The surface this nanobody covers on ClpS, the ATP-dependent Clp protease adapter protein from Agrococcus, is a patch of strands and loops beside the end of a helix, mixing nonpolar side chains, charges and exposed backbone. Every complex described here is a computer model, and every binding outcome is a prediction drawn from those models.

The target sequence is: MTADTAEVPELTATSLGGDWATILWDDPVTLRPYVVRVLMRRFGYTASRADELTAQAEREGRAAVAHGSREEQEMHVAALHADGLVATLEKVPA

The starting nanobody is: QVQLVESGGGLVQAGGTLKLSCAASGSTLSISYMAWYRQAPGKQRELVASINLGGRTNYADSVKGRFTISKDNAENTLYLRMNSLKPEDTAVYYCKALIRRGGPISEYWGQGTQVTVSS

Computed backbone of the complex, before any changes:
């Protein structure tokens, strides 16, 4: 994994209590306000935090938007796919 | 129907090189993300490398500096060049694609190609 030097937190199992992360990928097809609204609705983020994560995805190509169990993150990924957003599951380094 | 077909696997000695290919075919219209995963016997399938539509790449720590992912958008083909292969790289390698179909994203997988690295 390339080092992620962005100030948005790189997730670890220790810091978040889970082994898995939901990764949102940058996708020029989707509009930024739409992505922000999806993050707010799906994850309960404030508008400011959702905008910050969306900006990170644009700047760095990806951003971690949720953490927890594998099963929970699989459900998040499926939900994001249904919303037309590009998302994947990633194991957080222990 | 979308098909992903992997090729290029085989038996290679440690230190060797292989190049895997994954050709996407069918009614494919918009591929947003492609990746290589691998699964060794008795282990969970793990991400090896990925590339998004814009060409940004991501690698597992265990392969960083040794493997290179690339794609040919005109041919909808994903590649993985694997250098300095180790016995621990032995696995079935799977191609994955995230494809936009009428709005939602759908996930597709290939059948896999075996890579065996002997010491």
């Amino acid at each position: 994994m390339t080092a992620d030097t962005a100030e948005v937190p790189e997730l670890t199992a220790t810091s978040l209590g889970g082994d898995w992360a939901t990764i949102l990928w940058d996708d020029p097809v989707t509009l930024r306000p739409y992505v922000v609204r999806v993050l707010m609705r799906r994850f309960g983020y404030t508008a400011s935090r959702a905008d910050e994560l969306t900006a990170q995805a644009e700047r760095e190509g990806r951003a971690a938007v949720a953490h927890g169990s594998r099963e929970e993150q699989e459900m998040h990924v499926a939900a994001l796919h249904a919303d037309g957003l590009v998302a994947t599951l990633e194991k957080v380094p222990a | 129907q979308v098909q992903l077909v992997e090729s290029g696997g085989g038996l290679v000695q440690a230190g060797g090189t292989l190049k895997l290919s994954c050709a996407a075919s069918g009614s494919t219209l918009s591929i947003s993300y492609m990746a290589w995963y691998r699964q060794a016997p008795g282990k969970q399938r793990e991400l090896v490398a990925s590339i998004n539509l814009g060409g940004r790449t991501n690698y597992a720590d265990s392969v960083k500096g040794r493997f290179t992912i690339s794609k040919d958008n005109a041919e909808n083909t994903l590649y993985l060049r694997m250098n300095s292969l180790k016995p621990e790289d032995t696995a079935v390698y799977y191609c994955k694609a995230l494809i936009r179909r009428g709005g939602p994203i759908s996930e597709y997988w290939g059948q896999g190609t075996q890579v065996t690295v002997s010491s």

Numbering runs sequentially along each chain, without an antibody numbering scheme. All substitutions are in the binder, and each candidate is built on, and compared with, the best design so far.

The first candidate is S32K, in CDR1, where the serine rests against the target's Val86. Predicted binding is essentially unchanged, so the starting design stays. The lysine keeps Val86 and forms a salt bridge with the target's Asp27, while binder Arg56 loses a backbone hydrogen bond to target Arg59. The gain and loss may offset each other.

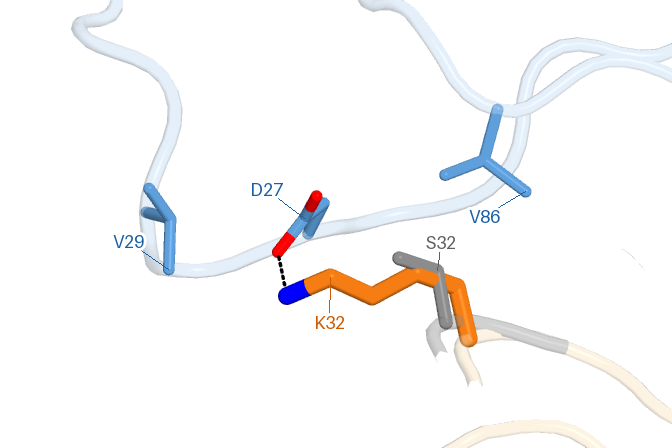
S32K near target Asp27, Val29 and Val86, with the old side chain gray, the new one orange and the target's residues blue. Each close-up shows one of several predicted models, with close polar atoms joined by dashes; only those that persist from model to model count as bonds in the text.

S32K/N58H/P104R combines that lysine with changes to Asn58 in CDR2, which touches the target's Trp25 and hydrogen-bonds to its Arg62, and Pro104 in CDR3, which meets its Ala82. This is predicted to weaken binding greatly and is set aside. The model finds no reliable placement for the binder. Since S32K alone is neutral, suspicion falls on the other two; losing proline may loosen CDR3.

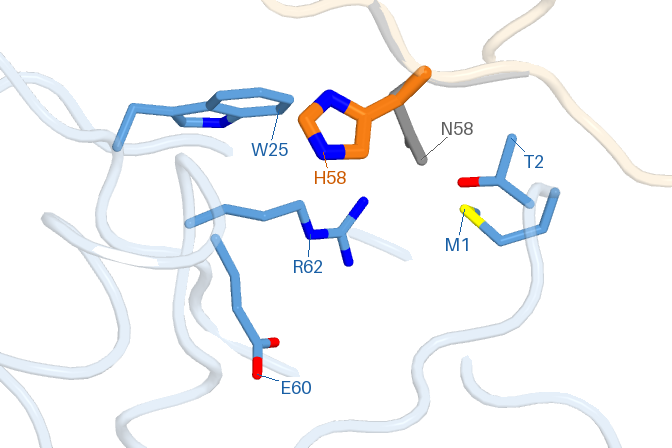
N58H overlaid on the earlier pose, near target Trp25, Glu60 and Arg62.

In Y33F/S50I/R56T, the original Tyr33 lies across target Trp25, Val86 and Thr88, Ser50 grazes Trp25, and Arg56 runs along Glu60 and Gly61, hydrogen-bonding to the backbone of Arg59 and Glu60. The candidate underperforms in silico and is dropped. Ile50 reaches Trp25, but Phe33 retains only Val86, Thr56 has no stable partner, and Ser32 leaves Val86. The thinner coverage probably outweighs the gain.

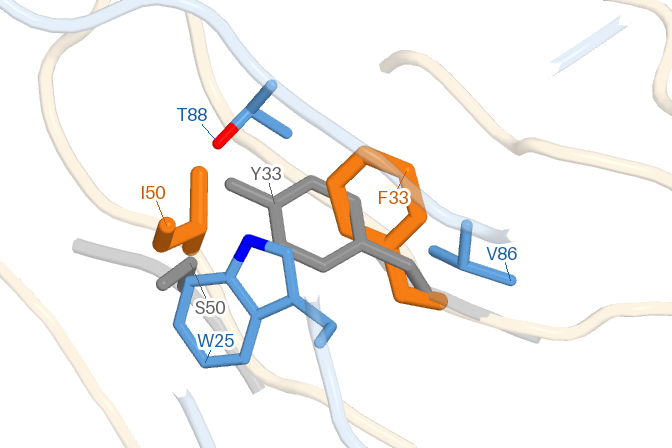
Y33F and S50I beside target Trp25, Val86 and Thr88.

R56N alone replaces the arginine that hydrogen-bonds to the target's backbone. Predicted binding stays about level, and the substitution is not kept. Asn56 touches only the target's Gly61, suggesting that those hydrogen bonds add little, as is common where water can substitute.

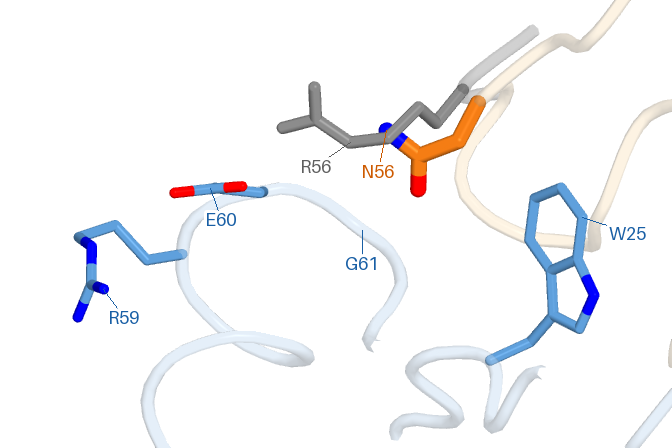
R56N with target Trp25, Arg59, Glu60 and Gly61.

N58V/Y59F/I105Y alters Asn58, the partner of target Trp25 and Arg62; Tyr59, which has no steady contact; and Ile105 in CDR3, which sits against target His81 and Gly84 and shares a backbone hydrogen bond with His81. Predicted binding is sharply reduced, and the starting design remains. No dependable complex emerges. Tyrosine may fit poorly at 105, though it is not tested alone.

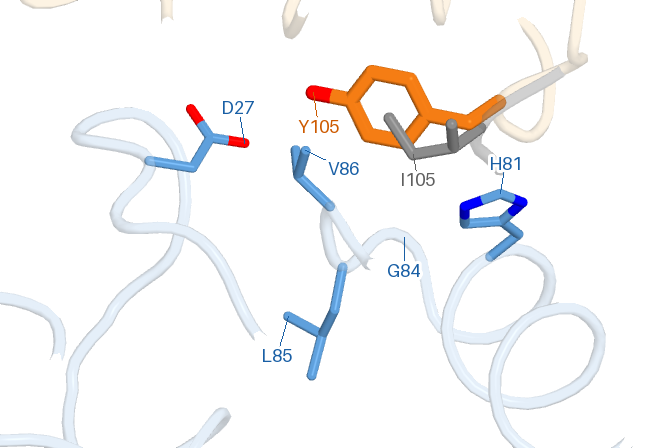
I105Y superimposed on the earlier pose, near target His81, Gly84, Leu85 and Val86.

R56Y/Y59W/I105T revisits Arg56 by the target's Glu60, the noncontacting Tyr59, and Ile105 by the target's His81. The set is predicted to weaken binding and is discarded. Tyr56 lies on Glu60 and Gly61, Trp59 stays out of contact, and Leu98 gains target Val86. Thr105 holds His81 and hydrogen-bonds to the Leu85 backbone but loses Gly84, perhaps a poor exchange for nonpolar contact.

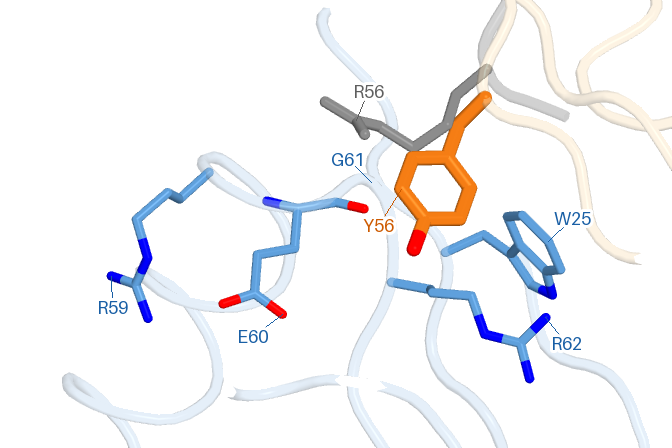
R56Y beside target Trp25, Glu60, Gly61 and Arg62.

N52G/R56L/N58H reworks CDR2, where Asn52 and Asn58 touch target Trp25, Asn58 also bonds to Arg62, and Arg56 follows Glu60 and Gly61. Predicted binding is improved, making this the best design so far. Gly52 hardly reaches Trp25, but Leu56 now nestles against Trp25, Gly61 and Arg62. His58 leans on Arg62, and framework Leu47 meets target Glu90. Glycine plausibly makes room for leucine to cover the indole ring, although no single substitution can be credited.

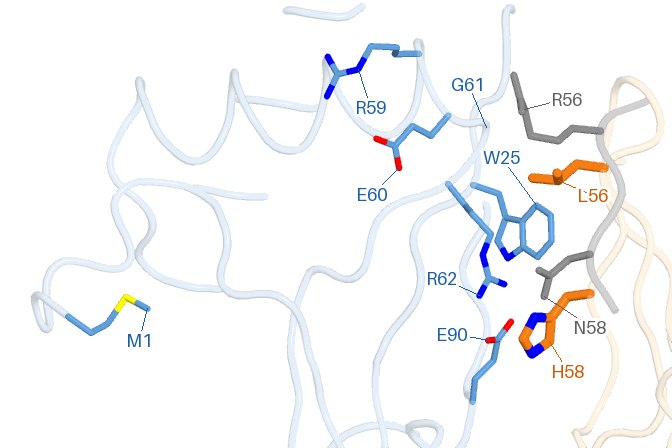
R56L and N58H among target Trp25, Gly61, Arg62 and Glu90.

Y33A/H58Y/L98D changes Tyr33, now on target Trp25 and Thr88, His58 on Arg62, and CDR3's Leu98 on His81. It underperforms badly in silico and is abandoned, with no trustworthy pose to inspect. Alanine removes a large contact surface and aspartate puts charge at a nonpolar contact, so either could be costly.

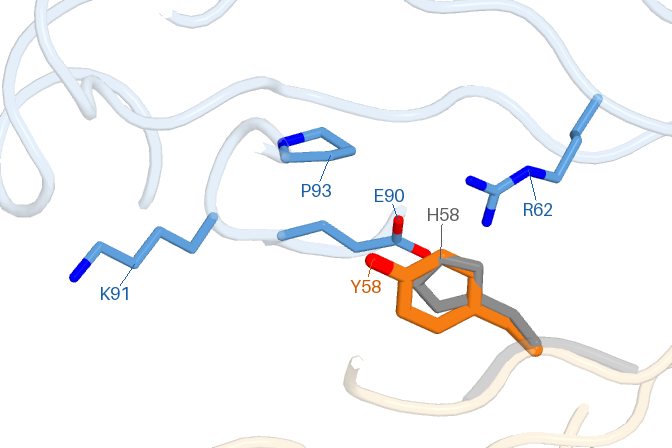
H58Y laid onto the earlier pose, near target Arg62, Glu90 and Pro93.

G52R/G103L/I105L replaces Gly52 and Gly103, which skim target Trp25 and Gly84 respectively, and Ile105, which now spans His81, Gly84, Leu85 and Val86. A large drop in binding is predicted, so none is retained. The binding arrangement becomes uncertain. Large side chains in place of glycines may crowd the interface or strain the loops.

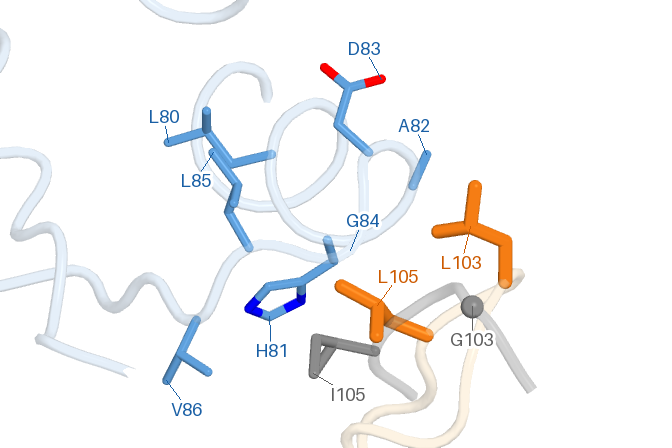
I105L and G103L overlaid on the earlier pose, near target His81, Gly84, Leu85 and Val86.

Y33L/L53M/G54Y involves Tyr33 on target Trp25 and Thr88, Leu53 on Asp27 and Pro28, and Gly54, which has no lasting contact. This candidate outperforms the best design so far in silico and replaces it. Leu33 covers Trp25, Val86 and Thr88, Met53 keeps Pro28, and Tyr54 reaches Asp26 and Pro28. Elsewhere, Ser50 meets Trp25, His58 hydrogen-bonds to Arg62 and Pro104 touches Ala82, while Ile105 loses Val86. Aromatic rings sit well on proline, so broader nonpolar coverage is a reasonable explanation for the set's gain.

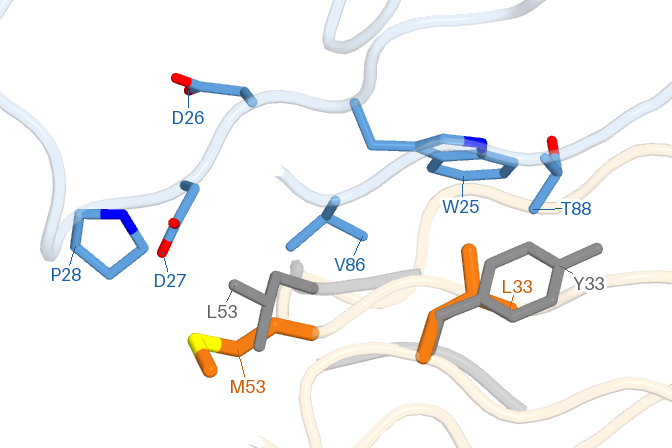
Y33L and L53M with target Trp25, Pro28, Val86 and Thr88.

L33N/S50D/E107W swaps Leu33 on target Trp25, Val86 and Thr88, Ser50 on Trp25, and Glu107 on His81. Predicted binding falls steeply, and the candidate is left behind. The model cannot settle on a complex. An amide and a carboxylate beside Trp25 would probably shed water without finding good partners.

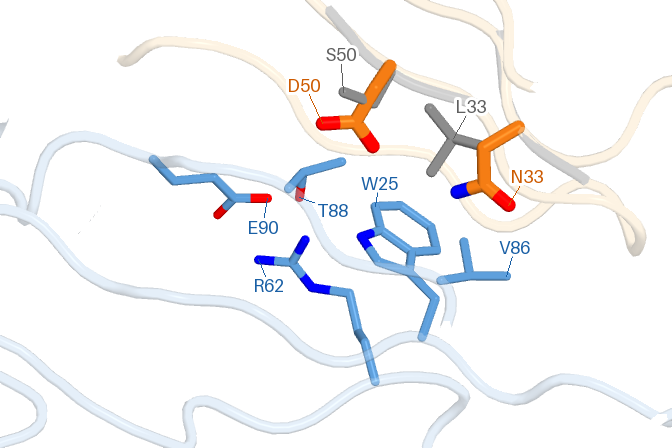
L33N and S50D placed on the earlier pose, near target Trp25, Arg62, Val86 and Thr88.

S32K returns on the current design, where the serine still touches target Val86. It is predicted to strengthen binding and is carried forward. Lys32 again keeps Val86 and pairs with Asp27. Binder Ile105 gains Leu85 and Val86, while Leu47 loses Glu90 and Tyr54 loses Asp26. The same salt bridge brought no net benefit earlier, so its value seems to depend on the surrounding residues.

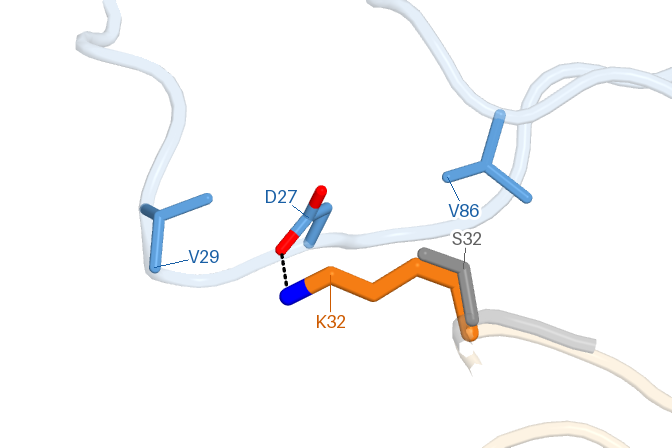
S32K next to target Asp27, Val29 and Val86.

I105S shrinks the isoleucine spanning target His81, Gly84, Leu85 and Val86. Predicted binding is greatly reduced, so isoleucine stays. Ser105 keeps His81, including the backbone hydrogen bond, and bonds to the Leu85 backbone, but leaves Gly84 and Val86. Binder Arg100 also loses its salt bridge to target Asp27, and new contacts from His58, Leu98 and Arg100 do not compensate. As with threonine, hydrogen bonding appears unable to replace isoleucine's nonpolar fit.

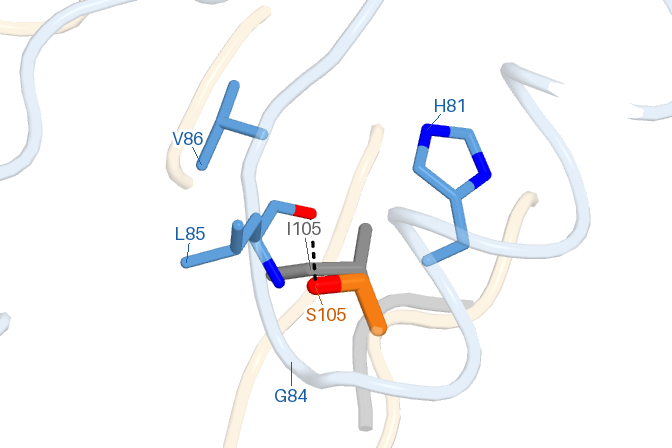
I105S with target His81, Gly84, Leu85 and Val86.

L98A trims the leucine resting on the target's His81. It underperforms in silico and is not adopted. Ala98 no longer holds any contact, and although binder Glu107 touches His81, Ile105 slips from Leu85. Leucine probably both covers the histidine and supports the neighboring CDR3 contacts.

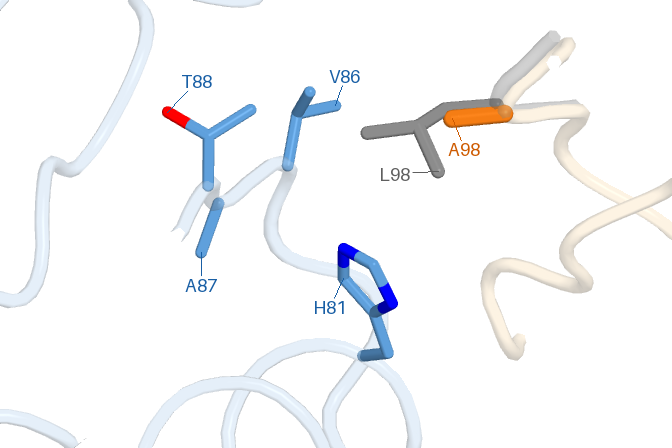
L98A near target His81, Val86, Ala87 and Thr88.

G52F/L56F/I105R enlarges Gly52 at the edge of target Trp25, Leu56 on Trp25, Gly61 and Arg62, and Ile105 between His81 and Val86. The trio is predicted to weaken binding severely and is passed over. No convincing pose results. The added rings may compete for space, and arginine brings charge to a largely nonpolar site.

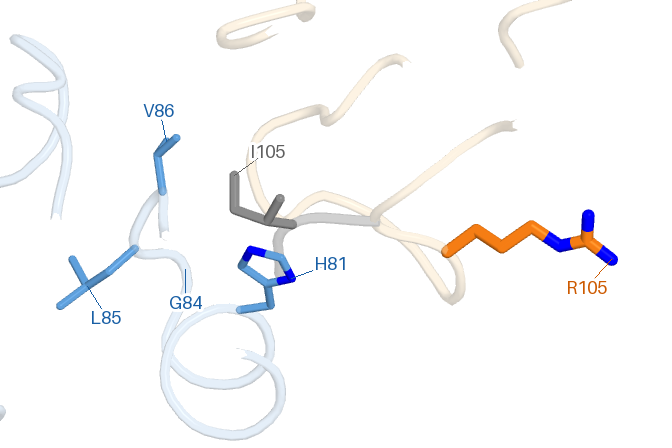
I105R overlaid on the earlier pose, beside target His81, Gly84, Leu85 and Val86.

Y54D/L98A/I105L alters Tyr54 on target Pro28, along with Leu98 and Ile105, both on His81. Predicted binding is much poorer, leaving the best design so far in place. The binder's position is unresolved. L98A already carries a predicted cost alone, and aspartate near the target's Asp26 and Asp27 may add repulsion.

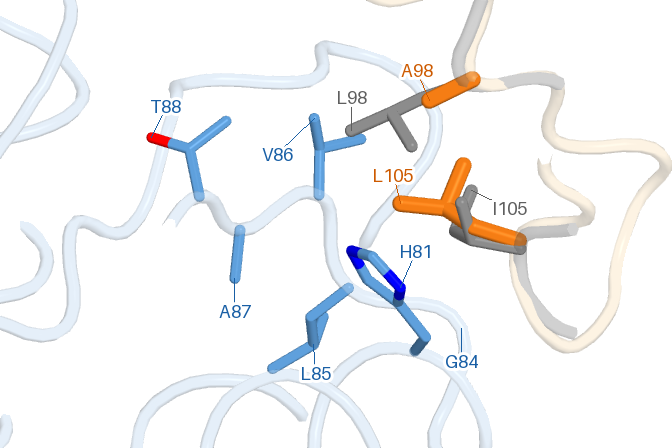
I105L and L98A superimposed on the earlier pose, near target His81, Leu85, Val86 and Thr88.

G52T/P104I/I105Y changes Gly52 beside target Trp25, Pro104 on Ala82, and Ile105 on His81 and the following loop. It underperforms by a wide margin in silico and goes no further. Without a credible complex the cause is unclear, but changing adjacent CDR3 residues could disturb the backbone pairing with His81.

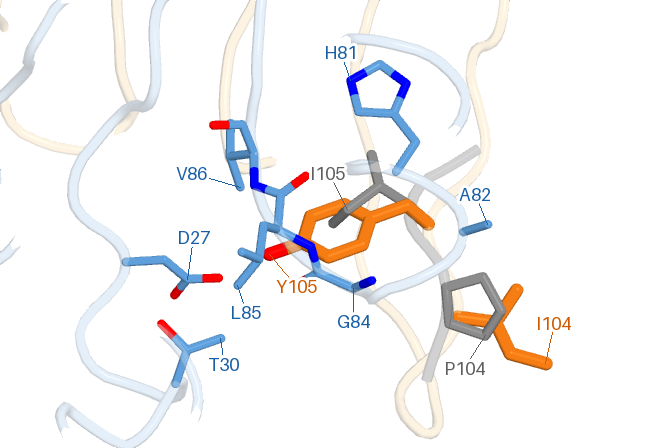
I105Y and P104I laid onto the earlier pose, near target His81, Ala82, Gly84 and Val86.

L98G removes the leucine side chain that touches target His81. A major loss of binding is predicted, and leucine is retained. The model no longer places the binder with confidence. Glycine presumably gives up the same contact as alanine while also making the base of CDR3 more flexible.

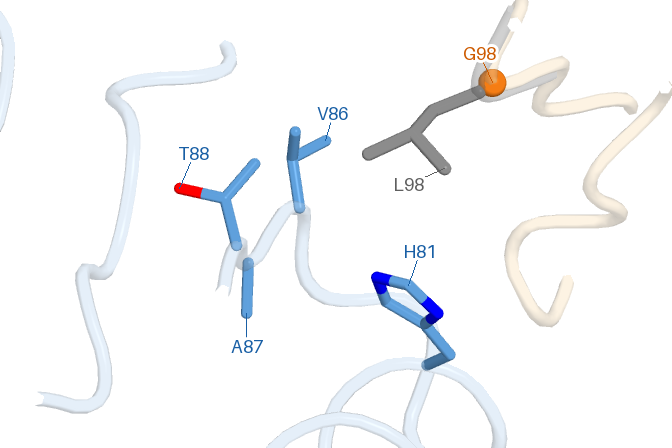
L98G placed on the earlier pose, near target His81, Val86, Ala87 and Thr88.

K32F/I105Y/S106Y replaces Lys32, which pairs with target Asp27 and touches Val86; Ile105, by His81; and Ser106, which has no regular partner. Predicted binding is strongly reduced, and the substitutions are not kept. No reliable interface is modeled. Phenylalanine cannot form the salt bridge, and the tyrosines may crowd CDR3.

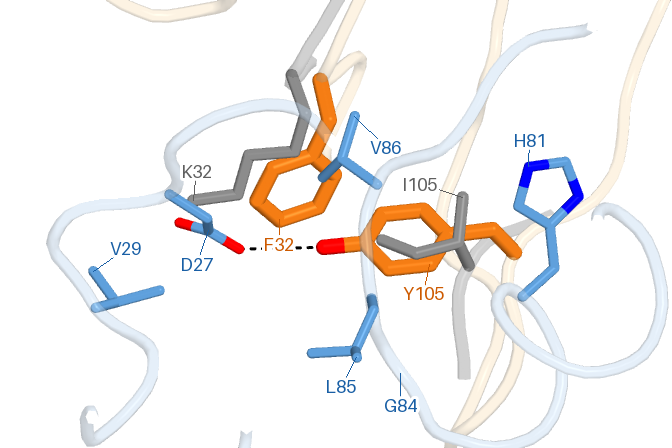
I105Y and K32F with target Asp27, Val29, His81 and Val86.

The best design overall carries S32K/Y33L/N52G/L53M/G54Y/R56L/N58H and is predicted to bind far better than the start, with a confidently modeled interface.

Its sequence is: QVQLVESGGGLVQAGGTLKLSCAASGSTLSIKLMAWYRQAPGKQRELVASIGMYGLTHYADSVKGRFTISKDNAENTLYLRMNSLKPEDTAVYYCKALIRRGGPISEYWGQGTQVTVSS

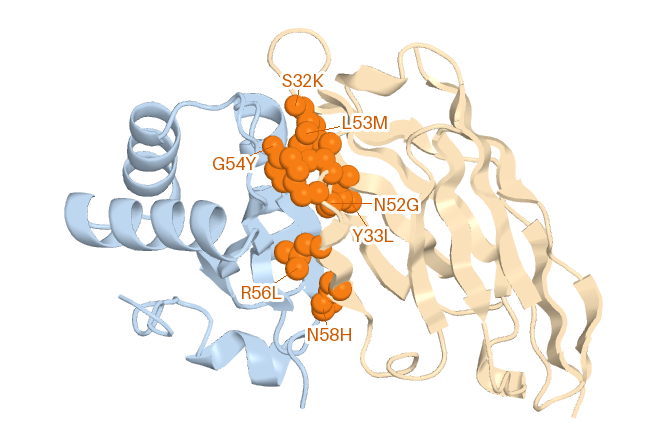
The whole final complex, with the target pale blue, the binder pale orange and side chains that differ from the start as orange spheres.

In this model, binder His58 touches target Arg62 and hydrogen-bonds to Glu90. The framework also takes part, with Gln44 and Arg45 hydrogen-bonding to target Arg70, and Asp61 resting on Pro93.

For this target, the predictions favor well-fitted nonpolar side chains with polar partners around them. The clearest requirements are binder Leu98 on target His81 and Ile105 along His81, Gly84, Leu85 and Val86, with its backbone hydrogen bond intact. They also favor leucines at 33 and 56 around target Trp25, glycine at 52, histidine at 58, and methionine and tyrosine at 53 and 54 over target Pro28, although these were introduced in groups. The target's Asp27 suits positive partners, supplied by Lys32 and Arg100. The predictions argue against shrinking position 98 or making 105 small and polar and, less certainly, against bulky residues at 52 or 105, replacing Pro104, or putting acidic side chains beside the target's Trp25 and Pro28.